User: The target is the nerve growth factor-related domain-containing protein from Steinernema, possibly just one domain of it, and the binder is a 77-residue minibinder.

Target: MAYKALLYVMLTSVALLSAEELLVEQKVDVCEQTAQWEFLEETETIDKRTVSVIQRPGQNQPFFVVRCNPDKESRPCDGVTNRSGCETRFNIVPALVENEATELGMEWAMIRVPGQCVCSRFVNVTISV

Starting design: SEEKKEKVKALRDFQMILGNAYLKIIYGGKKSKDPEIKKFAEENEKPLWDLLQKIFMETEAIIQYLKKEIAEEKLNQ

Predicted structure:
């Protein structure tokens, strides 16, 4: 009776020890982001002018939009020990926009589209005044 | 990688050339006094728009791939 219980404990203990974790190296992103095709309706040109993007039945314009997750923008980058933050950066892309000043009432313009979520670190720099 | 930055610029220039060609052929054509040009523009407005957007989406994917590689090269310096 007792030696069978001891044997069972020893066998279960060896099985638990044999189930030790295997550590593997994996890559993880330091900023959480979303990436999807969107039909943006209002945006800014490269000169910060607000424009309406042509979006109408049969003439939609998809843009590949990459943004930092809003819930994560106020938080440090994952695994970065220095003071840091994730921020959305913009691509400059062509779009057909409304422009009443043109003959056709529209033009191809370069607009700002969210295109990357990047980790930035704060560093101190010395400047002369 | 200056070569990759030049390819990005070339792809953006290509998108603008096609966009402006579409605007002239379709929207300029719809205002044409030539009935055959006007008919062509009206009949092809949607299919050529769909083709233009597909070309823009595919070239944009290439641009984003190149920009990702440029950024990764900077991080590995």
């Amino acid at each position: 009776m007792a030696y069978k219980a001891l044997l069972y404990v020893m066998l279960t203990s060896v099985a638990l020890l044999s189930a030790e974790e295997l550590l593997v190296e994996q890559k993880v992103d330091v900023c959480e982001q979303t990436a999807q095709w969107e039909f943006l309706e209002e945006t800014e040109t490269i000169d910060k002018r607000t424009v309406s993007v042509i979006q109408r039945p049969g003439q939609n314009q998809p843009f590949f939009v990459v943004r930092c997750n809003p819930d994560k923008e106020s938080r440090p980058c994952d695994g970065v020990t220095n003071r840091s933050g994730c921020e959305t950066r913009f691509n400059i892309v062509p779009a057909l926009v409304e422009n009443e000043a043109t003959e056709l009432g529209m033009e191809w313009a370069m607009i700002r589209v969210p295109g990357q979520c990047v980790c930035s670190r704060f560093v101190n720099v010395t400047i002369s005044v | 990688s200056e070569e990759k930055k030049e390819k990005v610029k070339a792809l953006r220039d290509f998108q603008m050339i096609l966009g402006n060609a579409y605007l002239k052929i379709i929207y300029g054509g719809k205002k044409s006094k030539d009935p055959e040009i006007k008919k062509f523009a009206e009949e092809n407005e949607k299919p050529l728009w769909d083709l233009l957007q597909k070309i823009f989406m595919e070239t944009e994917a290439i641009i984003q791939y190149l920009k990702k590689e440029i950024a990764e090269e900077k991080l590995n310096q």

How does the binder sit?

Model: Two helices lie against the target's strands and loops. On the first, M16, G19 and L23 gather around target W108, with G19 making a backbone hydrogen bond to it. On the second, L52 and F56 also touch W108, while W49 rests against the target's Q59–Q61 loop. Every structure and binding effect described here is computed, not measured.

User: What does Q15Y+Y27L do?

Model: It is predicted to stabilize the complex and becomes the working design. Y15 keeps the contact with target P94 and also reaches W108. L27 stays on target M106 but gives up the tyrosine's hydrogen bond to Q59 and contact with L104. The pose shifts, moving binder F56 off target W108 and onto F63 and V93. Either mutation could be responsible for the gain.

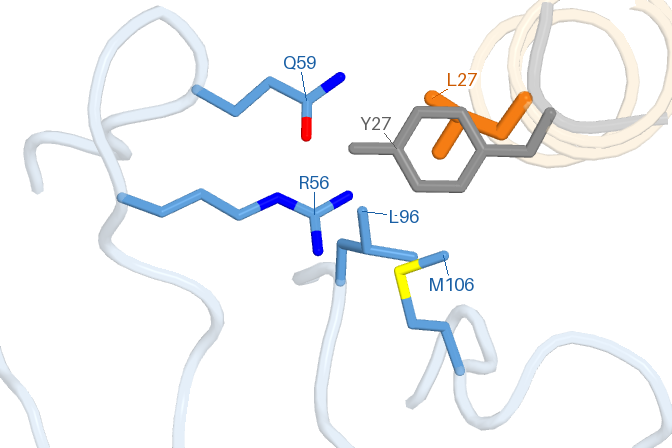
Y27L near target Q59, L96 and M106, with the old binder laid onto the new pose, the old side chain gray, the new one orange and target residues blue. Here and below, any dashes link polar atoms that lie close in one sampled model; the text counts only contacts that most of the models share.

User: And I37N+L48E+A61S?

Model: Predicted stability is essentially unchanged, so the working design stays. Binder I37 loses target Y3, binder L48 loses L7 and M10, and binder position 61 has no lasting contact either way. These hydrophobic contacts near the target's N-terminus seem to matter little.

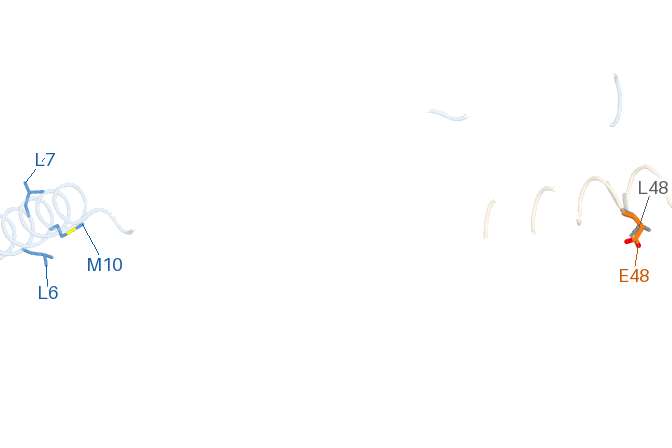
L48E beside target L6, L7 and M10.

User: What about I37M+F56L+E58K?

Model: This is predicted to destabilize the complex greatly and is dropped. No reliable pose emerges, so only the old contacts are known: binder I37 on target Y3, F56 on F63 and V93, and E58 on L17. Shrinking the central aromatic may hurt, but the charge reversal comes with it.

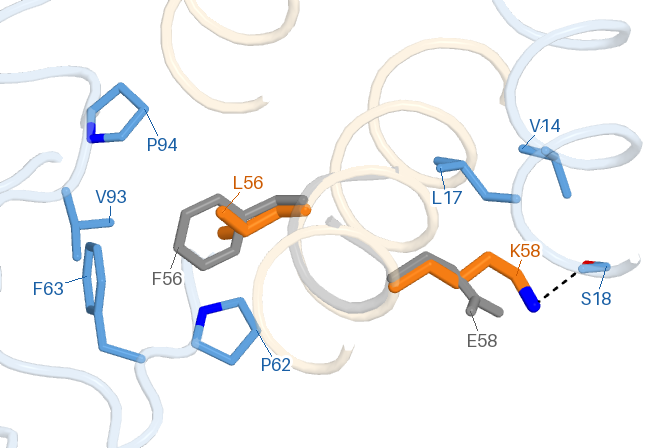
F56L and E58K with target L17, F63, V93 and P94.

User: How does L18P+F56Y+K67Q fare?

Model: A large destabilization is predicted, and the working design stands. The pose shifts, Y56 lies on target P94 and W108, and binder Y15 loses W108. Q67 only grazes target N91, where the lysine makes a hydrogen bond. Binder L18 hardly touches the target, but proline lacks the backbone NH a helix needs, so distortion of the first helix is a plausible cause.

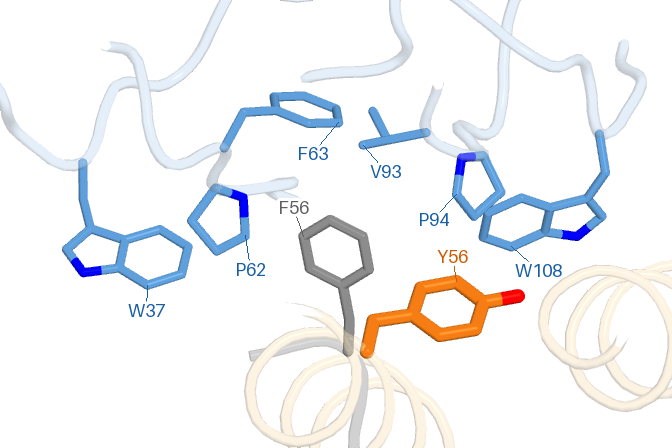
F56Y among target F63, V93, P94 and W108.

User: What happens with R12Q+Y15Q+K54M?

Model: The trio is predicted to stabilize the complex and is carried forward. Q12 trades a hydrogen bond to the target's I92 backbone for contact with M110. Restored Q15 touches target P94 alone, and M54 lacks the lysine's contact with V14. As the pose shifts, binder F56 leaves target F63 and regains W108, and binder E60 meets V93. That repacking may help, though no single mutation can be credited.

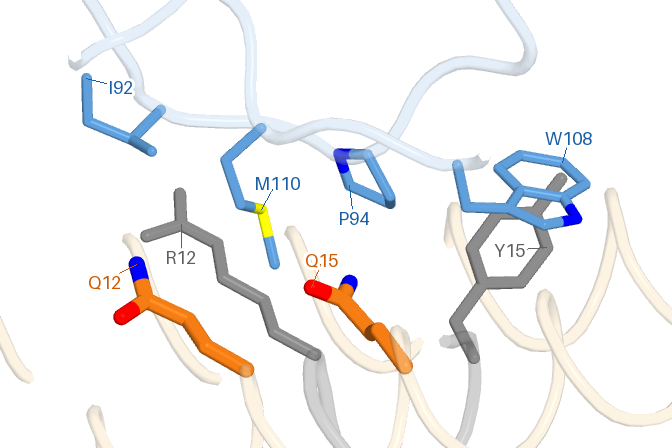
Y15Q and R12Q near target I92, P94, W108 and M110.

User: What is the effect of M16I+G19A?

Model: It is predicted to destabilize the complex severely, leaving no trustworthy pose, and is not kept. In the working design, M16 lies on target W108 and M110, and G19 hydrogen-bonds to W108 through its backbone. Even a methyl group might crowd that close approach, and branched isoleucine may fit less well than flexible methionine.

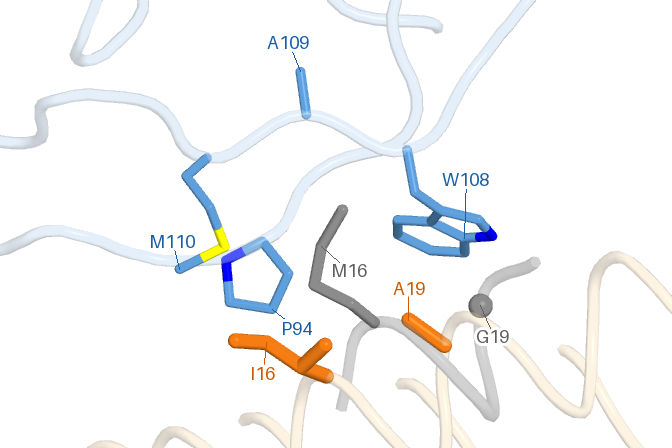
M16I and G19A beside target P94, W108 and M110.

User: And M16I+K31I+W49N?

Model: The prediction is a far less stable complex with no dependable pose, so this is set aside. Besides altering M16, it replaces K31, which touches target L104, and W49, which covers target Q59, Q61, L96 and W108 and hydrogen-bonds to the N60 backbone. Asparagine is probably too small to cover that surface.

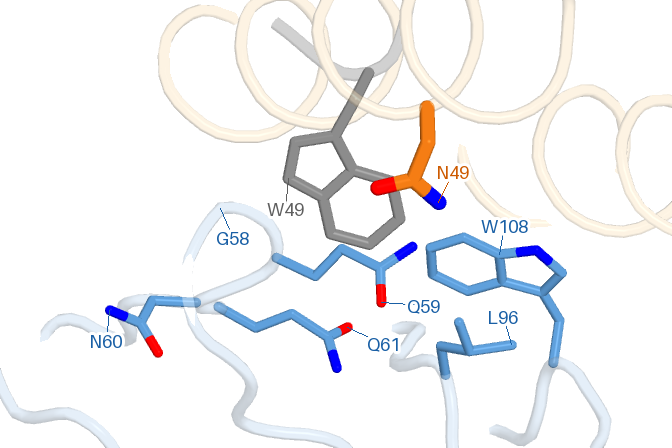
W49N with target Q59, N60, Q61, L96 and W108.

User: What does Y22G+L27K+K31R give?

Model: It is predicted to destabilize the complex strongly and is discarded. The model settles on no convincing pose. Beforehand, Y22 hydrogen-bonds to target Q59, L27 touches M106 and K31 touches L104. Glycine removes that bond and may loosen the helix, while lysine brings charge to a hydrophobic contact.

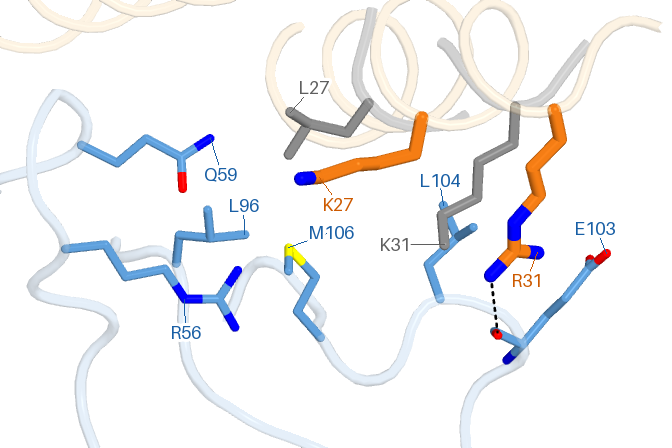
L27K and K31R near target Q59, L104 and M106.

User: How about Q12R+F56R+K67Q?

Model: This step is predicted to stabilize the complex and becomes the working design. R12 leaves target M110, recovers its hydrogen bond to the I92 backbone and touches V93. Binder R56 keeps the phenylalanine's contact with target W108 and adds hydrogen bonds to the backbones of P62 and P94. Position 67 remains marginal, brushing target N91 instead of I92. Arginine can pack with its long stem while donating hydrogen bonds to exposed carbonyls, which may explain the gain, although neither arginine is tested alone.

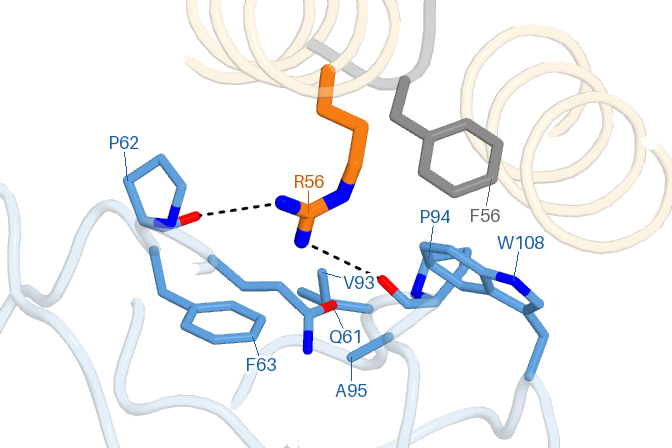
F56R among target P62, P94 and W108.

User: What comes of L27F+Q53I+E72Q?

Model: It is predicted to destabilize the complex, so the working design is unchanged. F27 adds target L104 to the M106 contact, I53 touches target Q61 and P62 just as the glutamine does, and Q72 loses a faint contact with target K27. Binder R56 slips off target W108, but the contacts do not clearly explain the decline.

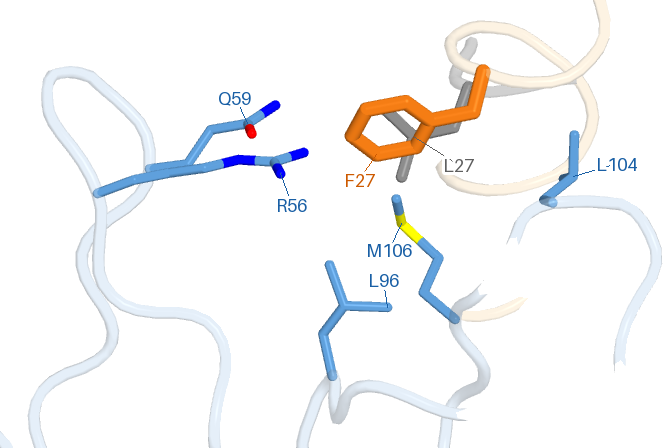
L27F beside target L96, L104 and M106.

User: And G19V+L23Y+W49L?

Model: A sharp loss of stability is predicted, without a reliable pose, and the mutations are dropped. Valine adds bulk where G19 meets target W108. Tyrosine enlarges L23, which fits against target L104, E107 and W108, and leucine cannot make W49's side-chain hydrogen bond to the target's N60 backbone. Any of these could spoil the fit.

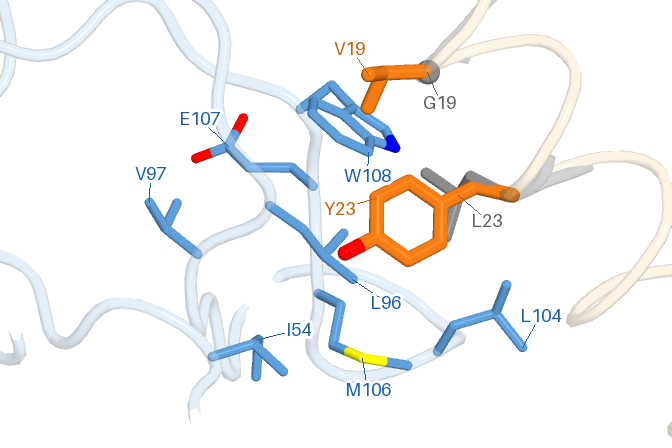
L23Y and G19V near target L104, E107 and W108, with the variant laid onto the earlier design's pose.

User: What does W49Y+L52W do?

Model: The pair is predicted to destabilize the complex greatly and is not adopted. Y49 hydrogen-bonds to the backbones of target Q59 and N60 but loses Q61 and L96. W52 keeps target W108 and picks up L96. Meanwhile, binder Q15, M16 and L23 lose target P94, A109 and E107, respectively. Perhaps the rearranged bulk unseats the first helix, which a new salt bridge from binder E72 to target K27 does not offset.

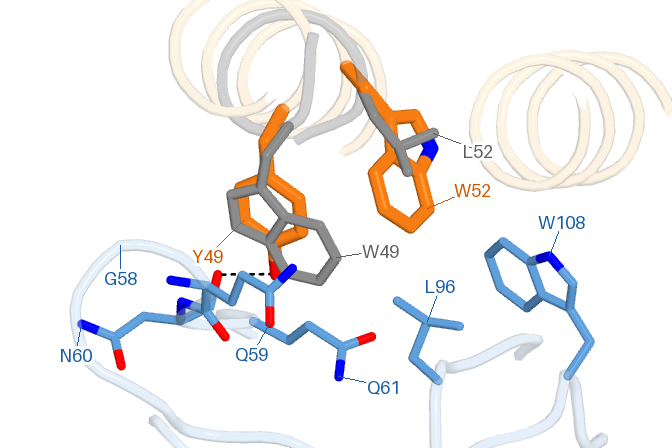
W49Y and L52W with target Q59, N60, L96 and W108.

User: How does L52V+Q53I+R56S turn out?

Model: The complex is predicted to be much less stable, so the working design stays. V52 no longer reaches target W108, I53 keeps P62 but loses Q61, and S56 gives up all of the arginine's contacts. The shorter side chains probably leave the middle of the interface underfilled.

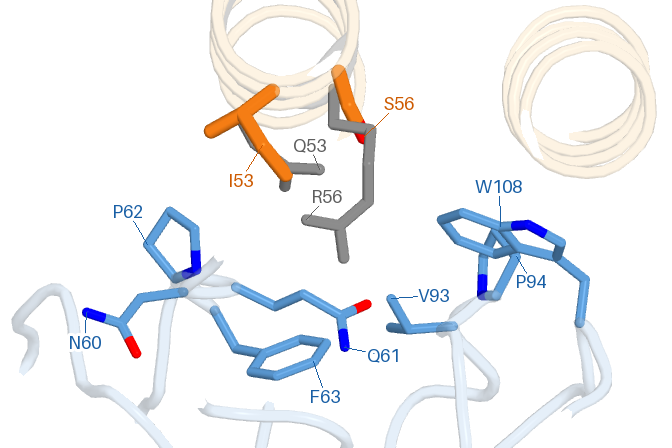
R56S and Q53I near target Q61, P62, P94 and W108.

User: What about L23Q+L27P?

Model: This is predicted to destabilize the complex heavily and is left behind. Q23 exchanges the leucine's packing for a hydrogen bond to the target's M106 backbone. P27 touches target L104 and M106 but may bend the helix. Binder G19 loses its bond to target W108, suggesting that the close fit is disturbed.

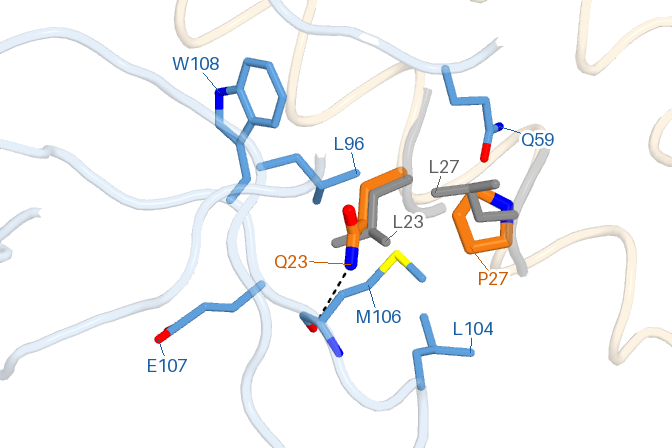
L23Q and L27P beside target L104, M106 and W108.

User: And R12M+M16W+L23V?

Model: A major destabilization is predicted, and none of these is kept. M12 touches target I92 without the hydrogen bond. W16 meets the same residues as the methionine, while V23 only skims target L96, L104 and W108. Binder G19 loses its bond to target W108, and binder R56 its bond to P94. More bulk at position 16 and less at 23 may tilt the helix.

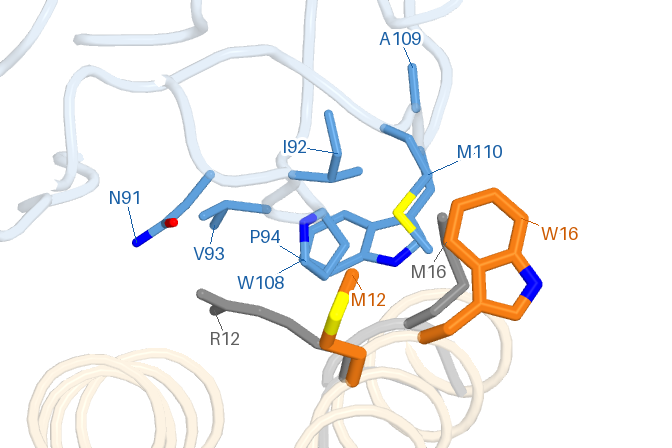
M16W and R12M with target I92, P94, W108 and M110.

User: What happens with M16I+R56G+M57K?

Model: It is predicted to destabilize the complex greatly and is dropped. I16 retains target M110 but loses P94, W108 and A109. G56 makes no lasting contact, and K57 keeps target W37 but loses P62. Both helices thus give up central contacts, which likely accounts for the result.

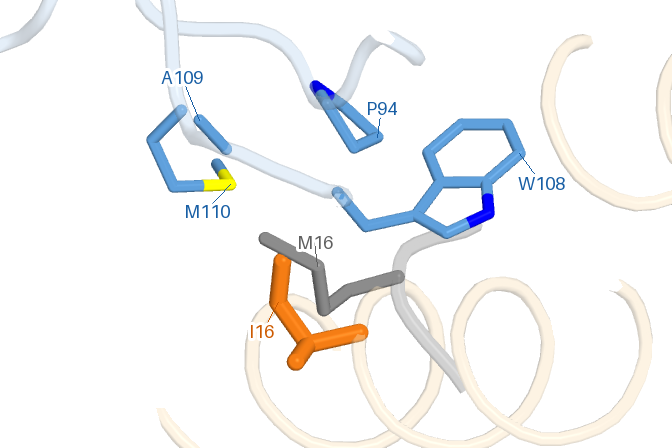
M16I beside target P94, W108, A109 and M110.

User: Which design is best overall?

Model: It is the working design reached with Q12R+F56R+K67Q, which has a confidently modelled interface and is predicted to form a far more stable complex than the start. Its net mutations are Y27L+K54M+F56R+K67Q, since positions 12 and 15 return to their original residues.

Final design: SEEKKEKVKALRDFQMILGNAYLKIILGGKKSKDPEIKKFAEENEKPLWDLLQMIRMETEAIIQYLQKEIAEEKLNQ

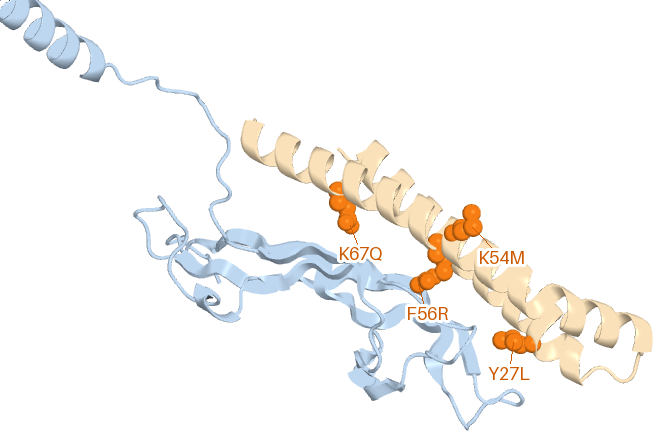
The whole final complex, with the target pale blue, the binder pale orange and side chains that differ from the start as orange spheres.

User: So what does this target want from a binder?

Model: The predictions favor close packing around target W108 and P94, supported by hydrogen bonds to the target's backbone. On the binder's first helix, that means flexible methionine at 16, glycine at 19 and leucine at 23, with leucine at 27 against target M106. Arginine at 12 can reach the target's I92 backbone, though glutamine also appears in an improving step.

On the second helix, they favor tryptophan at 49 against the target's Q59–Q61 loop, leucine at 52 on W108, and arginine at 56 bridging the P62 and P94 backbones. Binder Q53 and M57 add packing on target P62.

They disfavor prolines in the first helix, any side chain at 19, the size or shape changes tried at 16, 23, 49 and 52, and very short residues at 56. Contacts with the target's N-terminal segment appear dispensable. Because every step combines mutations, each single-position preference remains an inference.